The target was a bacterial D-lyxose ketol-isomerase: MIRRSQIPAFQREAADLISKAGIVLRPEEVDRIAVADFGLSQVRVFGAQILTWVETTRYGAKVIALFPNQILPEHWHPPVGDDPGKEETIRVAWGVLYLYVEGTDTLKEGCIPKGKEGVFTARHEIRMLPGDQYTFPPGAKHWFLGGKEGAVVYSFSSVVRDALDGFTDPEIVRVTKIVED

The starting design was a 71-residue minibinder: NKFDGWTRAQLRRQKRFLEDVRAILRQALANAAAGHAVQSAGGPITRAELEEYLGQVERALETLKRFYPDV

In silico complex, binder last:
């Protein structure tokens, strides 16, 4: 669980990473960086820091900051309602991102934490450097690993419905409450 | 219907997924009604957004029940 009092420090760390990419943030944008632990209570291991710039009924634009060695867990964007699911393009702005997709098992840098082997099934490793880009079709399973210095990643997509994402790990909580303290 | 052409395995997996998400959204609405801040990975979710998402999930489950009652 993420406590309210923890959020500002994580937001400042994420903003510092984003600035390494040469991305200008307004002061109020730092306060809007979402800090997600996926309900696993180990945000530096399983987590993401996401700033949403645009979210309309047609498209979304975000920046994702991953801390060193941080995993954004395996998920997919299922069809719900009348659309076929979210199509998403990522582009690396700074650092190194390891992308894992379905396909031939080429896992090399990805170090799946002990006991989680069965819930990380996408094993095709793609090492992404600044300027590299990848588009996921709807429904495609994927996960991310931030490199040893972290990663800053643009995300562009069709309609965003993060609360409706599918997750392979049954321990993940996709809609969490912030604990007031 | 939007599941036309799906295999039975895909339909069963989707039904289980939708049932799980329905339960999650109902809990999130209860938390929001109790005055808690709720979020997804991308940030805060309003009560109105939760109600819209729940409606989408419930309609998808009704479609499965109507066209694939054995799943």
């Amino acid at each position: 669980m993420i406590r309210r009092s923890q959020i500002p420090a994580f937001q400042r760390e994420a903003a510092d990473l984003i600035s390494k990419a040469g991305i200008v943030l307004r002061p109020e944008e730092v306060d809007r960086i979402a800090v997600a632990d996926f309900g696993l209570s180990q945000v530096r291991v399983f987590g993401a820091q996401i700033l949403t710039w645009v979210e309309t009924t047609r498209y979304g634009a975000k920046v994702i900051a991953l801390f060193p060695n941080q995993i954004l867990p395996e998920h997919w964007h299922p069809p719900v309602g009348d659309d076929p699911g979210k199509e998403e393009t990522i582009r690396v702005a700074w650092g190194v991102l390891y992308l894992y997709v379905e396909g031939t098992d080429t896992l090399k840098e990805g170090c799946i934490p002990k006991g989680k082997e069965g819930v990380f099934t996408a094993r095709h490793e793609i090492r992404m450097l600044p300027g590299d880009q990848y588009t996921f079709p709807p429904g495609a399973k994927h996960w991310f690993l931030g490199g040893k210095e972290g990663a800053v990643v643009y995300s562009f997509s069709s309609v965003v419905r993060d609360a409706l994402d599918g997750f392979t790990d049954p321990e993940i909580v996709r809609v969490t409450k912030i604990v007031e303290d | 219907n939007k599941f036309d052409g799906w295999t039975r395995a895909q339909l069963r997996r989707q039904k289980r997924f939708l049932e799980d998400v329905r339960a999650i959204l109902r809990q999130a609405l209860a938390n929001a009604a109790a005055g808690h801040a709720v979020q997804s990975a991308g940030g805060p979710i309003t009560r109105a957004e939760l109600e819209e998402y729940l409606g989408q999930v419930e309609r998808a489950l009704e479609t499965l029940k109507r066209f694939y009652p054995d799943v």

The site centered on two stretches of the target, W76 to D82 and R161 to I178. The binder lay against them with two helices and a connecting loop, which paired its backbone with target T176 and I178. All structures were predicted, and every outcome was computed from their interfaces rather than measured. Each variant was made from the template, the best design so far, and its substitutions were carried forward only if it ranked better.

The first variant combined I to V at position 45 with Y to Q at position 53. The isoleucine had touched target V175, and the tyrosine target A163 and L164. The pair ranked far worse. No reliable complex emerged; lost nonpolar surface was a plausible cause, though neither substitution could be blamed alone.

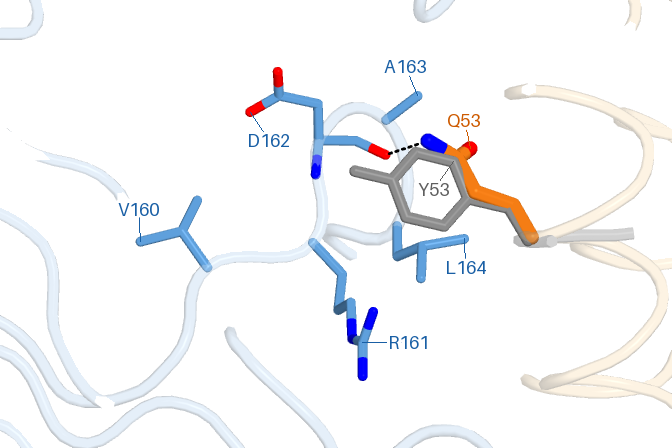
Y to Q at position 53, with the old side chain gray, the new one orange and target V160 to L164 blue. Only one of the repeated predictions is pictured each time, with dashes for its possible hydrogen bonds; the text counts only contacts that most of the models share.

I to W at position 24 enlarged a first-helix residue that lay against target R174 and V175. It was predicted to be harmful. The tryptophan also reached target A163, but binder A28 and H36 lost contacts and binder A37 lost its backbone bond to target I178, suggesting that the bulky ring displaced its surroundings.

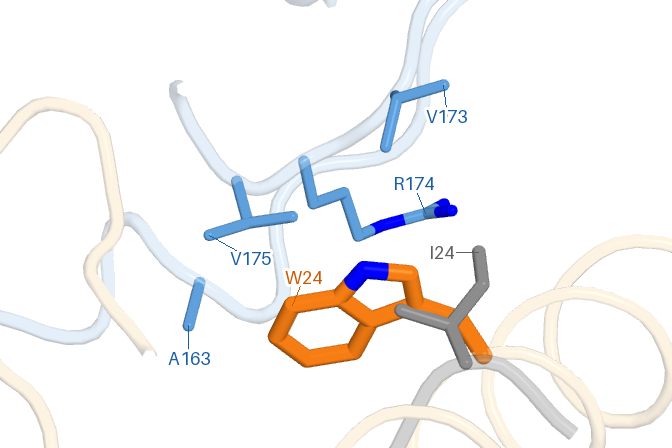
I to W at position 24, beside target A163, R174 and V175.

Q to V at position 39 replaced a loop glutamine that hydrogen-bonded to the backbone of target V35 and T176 and touched I178. The variant was predicted to bind much worse. Valine kept the latter two contacts but could not bond to target V35, probably the costly loss.

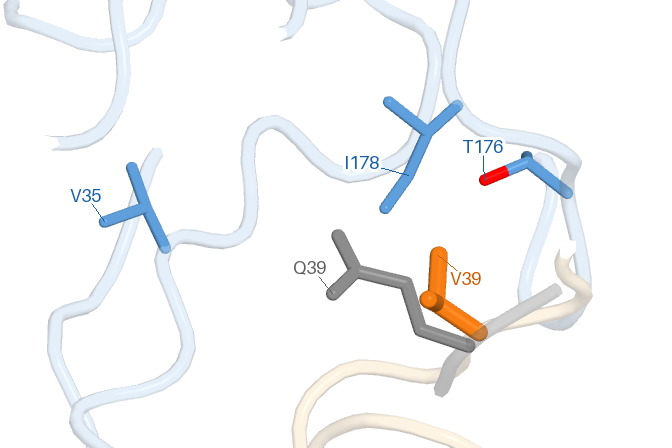
Q to V at position 39, with target V35, T176 and I178.

F to V at position 17 removed a first-helix ring that rested on target P78, D165 and G166. This was computed to be highly unfavorable. The binder's placement became uncertain, perhaps because valine was too short to bridge the two target loops.

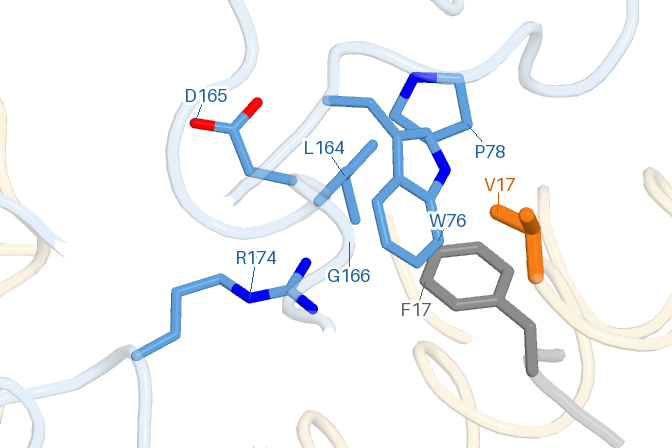
F to V at position 17, near target P78, D165 and G166.

Y to V at position 53 altered the second helix where it covered target A163 and L164. It was expected to reduce affinity sharply. No dependable pose remained, which suggested that this patch needed more than a small hydrophobic group.

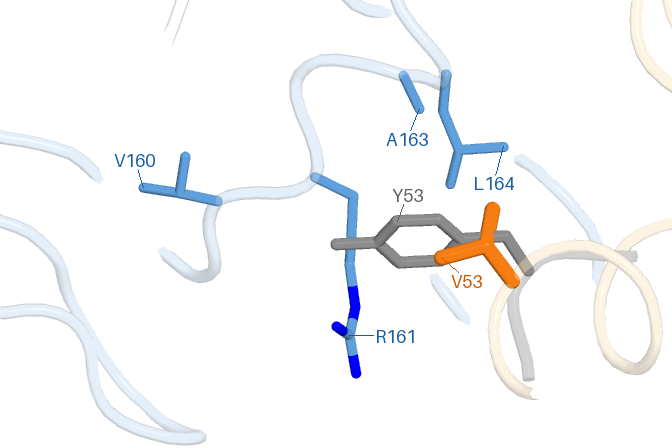
Y to V at position 53, facing target R161, A163 and L164.

Q to D at position 14 came with L to G at position 25. The glutamine had bonded to the backbone of target P79, while the leucine grazed target L164. The variant ranked far worse and could not be placed reliably. A lost hydrogen bond, a helix loosened by glycine, or both could have been responsible.

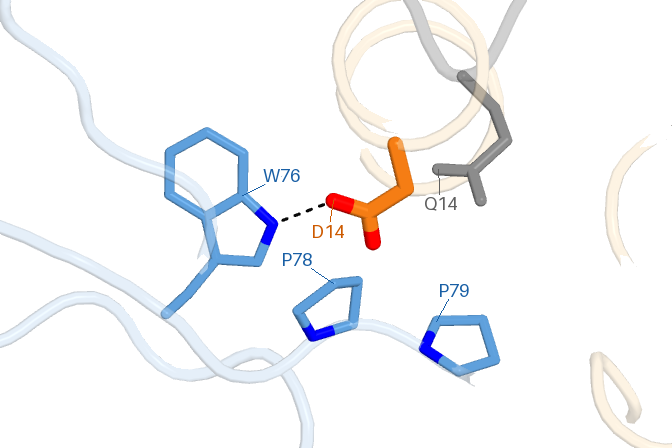
Q to D at position 14, near target W76, P78 and P79.

Q to E at position 56 put a charge on a second-helix residue that hydrogen-bonded to target R161. It was expected to enhance affinity greatly, and the variant became the template. Glutamate formed a salt bridge with that arginine, and binder K2 gained another with target D82. Adding a complementary charge without changing shape likely explained the gain.

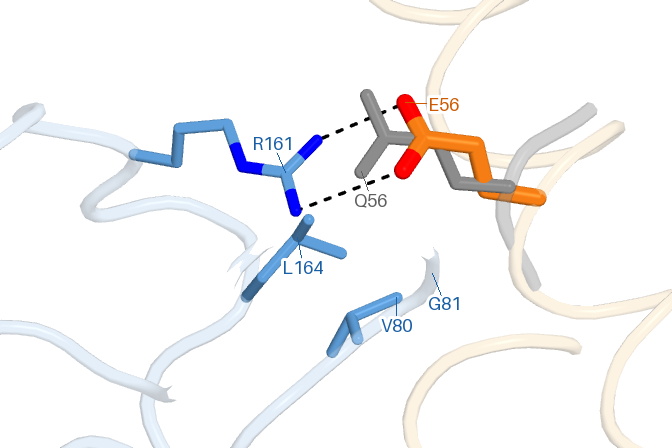
Q to E at position 56, with target R161 and L164.

S to W at position 40 and A to W at position 41 changed neighboring loop residues, the first touching target D162 and A163, the second target F38. Together they were predicted to be very harmful. No convincing complex formed, presumably because two large rings could not fit there.

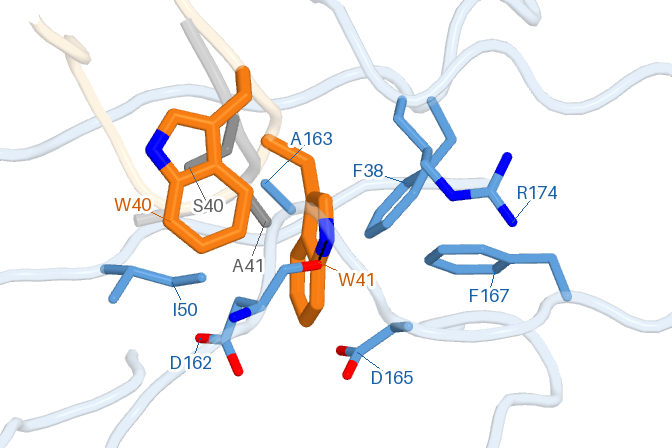
S to W at position 40 and A to W at position 41, among target F38, D162 and A163.

K to N at position 2 was paired with D to V at position 20. The lysine had touched target G81 and formed a salt bridge with D82; the aspartate only brushed target R174. This variant ranked worse. Asparagine found no stable partner and valine stayed marginal, so the lost salt bridge was a possible, though not isolated, cause.

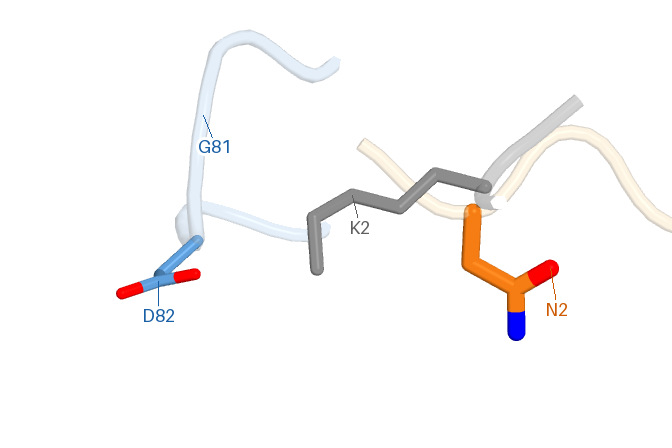
K to N at position 2, beside target G81 and D82.

K to V at position 2 and R to V at position 13 replaced that same lysine and an arginine lying against target W76. The combination was computed to be strongly unfavorable. Its pose was too uncertain to interpret, and the loss of either long side chain might have mattered.

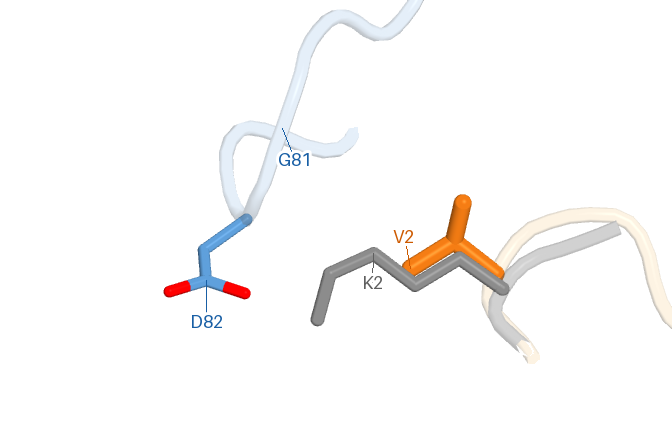
K to V at position 2, laid onto the template's pose near target G81 and D82.

F to D at position 17 and Y to N at position 53 exchanged two rings for short polar groups. The phenylalanine had contacted target P78, V80, L164 and G166, and the tyrosine target R161, A163 and L164. The variant was predicted to bind far worse. It had no trustworthy pose, consistent with a need for aromatic packing at both positions.

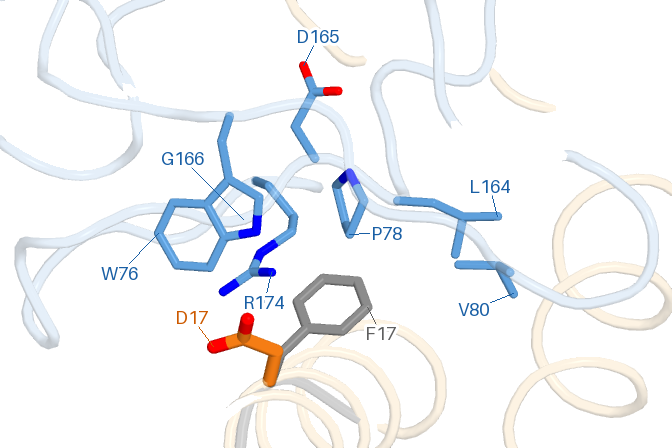
F to D at position 17, laid onto the template's pose near target P78, V80 and L164.

F to Y at position 17 was combined with S to A at position 40, changing the ring between target P78 and L164 and the serine against target D162 and A163. The pair was predicted to be helpful, and both entered the template. Tyrosine kept the ring's contacts, reached target W76 and hydrogen-bonded to the backbone of target L164, while alanine packed as serine had. The new hydroxyl offered a plausible explanation, but neither substitution was tested alone.

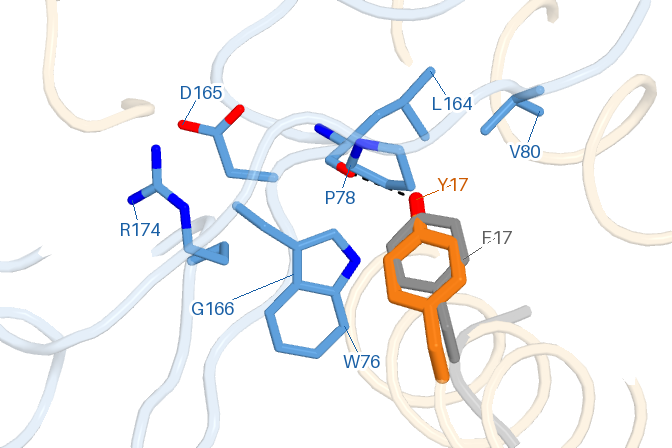
F to Y at position 17, among target W76, P78, L164 and G166.

Q to L at position 39 again replaced the glutamine that bonded to target V35. It ranked far worse. Like valine, leucine held on to target T176 and I178 but lost the V35 bond, implying that a longer nonpolar side chain could not stand in for the amide.

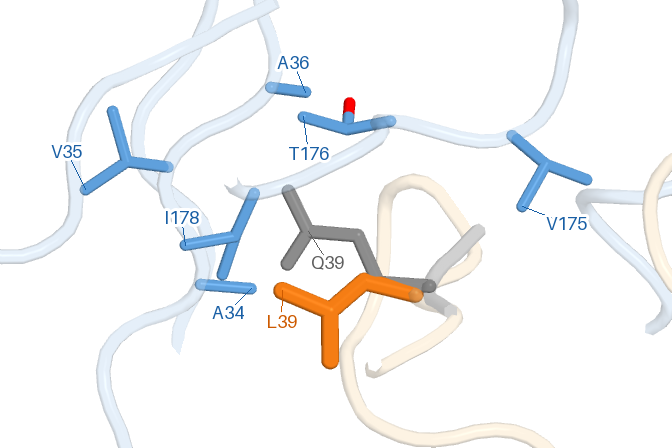
Q to L at position 39, with target V35, T176 and I178.

Q to I at position 14 changed the binder's hydrogen-bond partner for the backbone of target P79. A large reduction in affinity was expected. Isoleucine merely skimmed target P78, and binder K2 lost its salt bridge, so the glutamine had probably helped hold this target loop close.

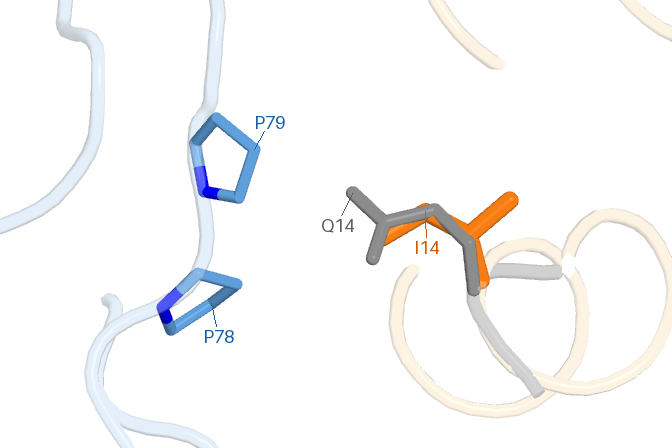
Q to I at position 14, beside target P78 and P79.

A to E at position 41 lengthened a residue in light contact with target F38, I50, D162 and their neighbors. It was predicted to be harmless but no improvement, and the template stayed. Glutamate packed more closely on those residues, a gain perhaps canceled by repulsion from target D162 and D165.

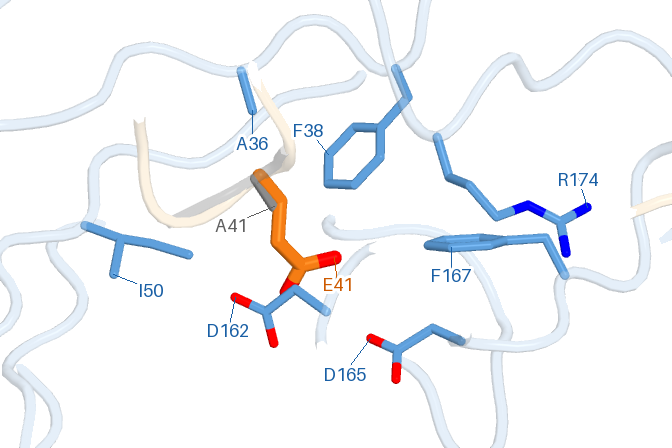
A to E at position 41, among target F38, I50, D162 and D165.

K to H at position 2 replaced the lysine that touched target G81 and paired with D82. The variant ranked about the same and was not kept. Histidine touched both residues and hydrogen-bonded to the aspartate, apparently making up for the salt bridge.

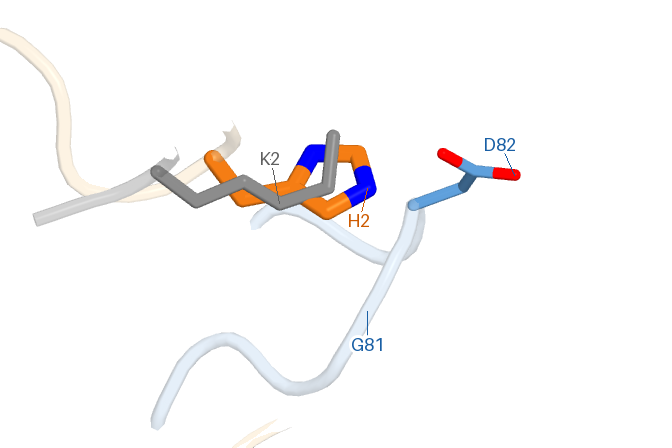
K to H at position 2, beside target G81 and D82.

Y to V at position 17 took away the ring contacting target W76, P78, V80, L164 and G166. This was computed to be very unfavorable. Valine reached only target W76 and G166 and made no hydrogen bond, again pointing to insufficient reach.

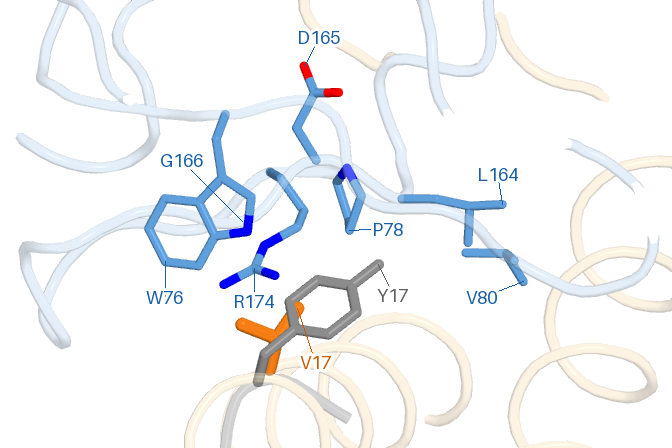
Y to V at position 17, with target W76, P78, L164 and G166.

I to Q at position 24 made a residue lying on target V173, R174 and V175 polar. The variant was predicted to bind better and became the template. Glutamine hydrogen-bonded to the backbone of target I172 and R174 and to that arginine's side chain, which also gained a salt bridge with binder D20. Given the tryptophan result, this position seemed to reward hydrogen bonding over bulk.

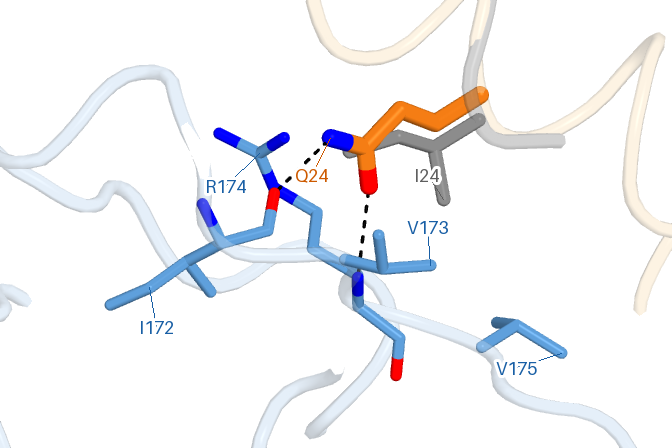
I to Q at position 24, along target I172, V173, R174 and V175.

The best design overall carried F to Y at position 17, I to Q at position 24, S to A at position 40 and Q to E at position 56. It ranked far better than the start, and its interface was predicted with confidence.

Its sequence was: NKFDGWTRAQLRRQKRYLEDVRAQLRQALANAAAGHAVQAAGGPITRAELEEYLGEVERALETLKRFYPDV

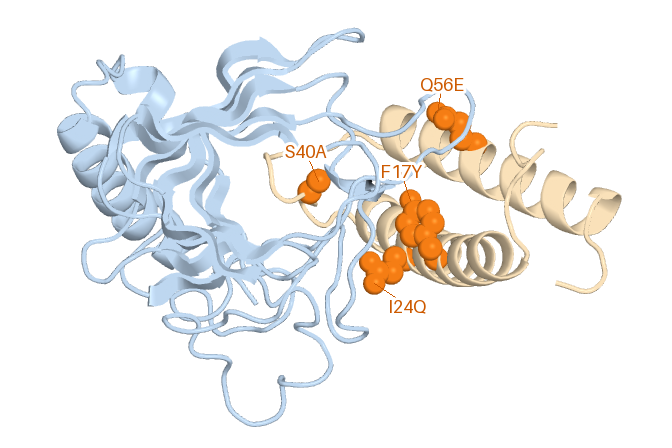
The final complex, with the target pale blue, the binder pale orange and side chains that differ from the start as orange spheres.

For this target, the predictions favored aromatic rings at binder positions 17 and 53, around target L164, with tyrosine at both in the best design. They favored glutamine at positions 14, 24 and 39, where the amides could bond to the target's backbone, and glutamate at position 56 opposite target R161. Position 2 suited lysine or histidine, either of which engaged target D82. Small residues sufficed at positions 40 and 41, although 41 tolerated glutamate. The predictions argued against shrinking either ring, putting nonpolar side chains at 14 or 39, and placing tryptophan at 24 or at 40 and 41 together.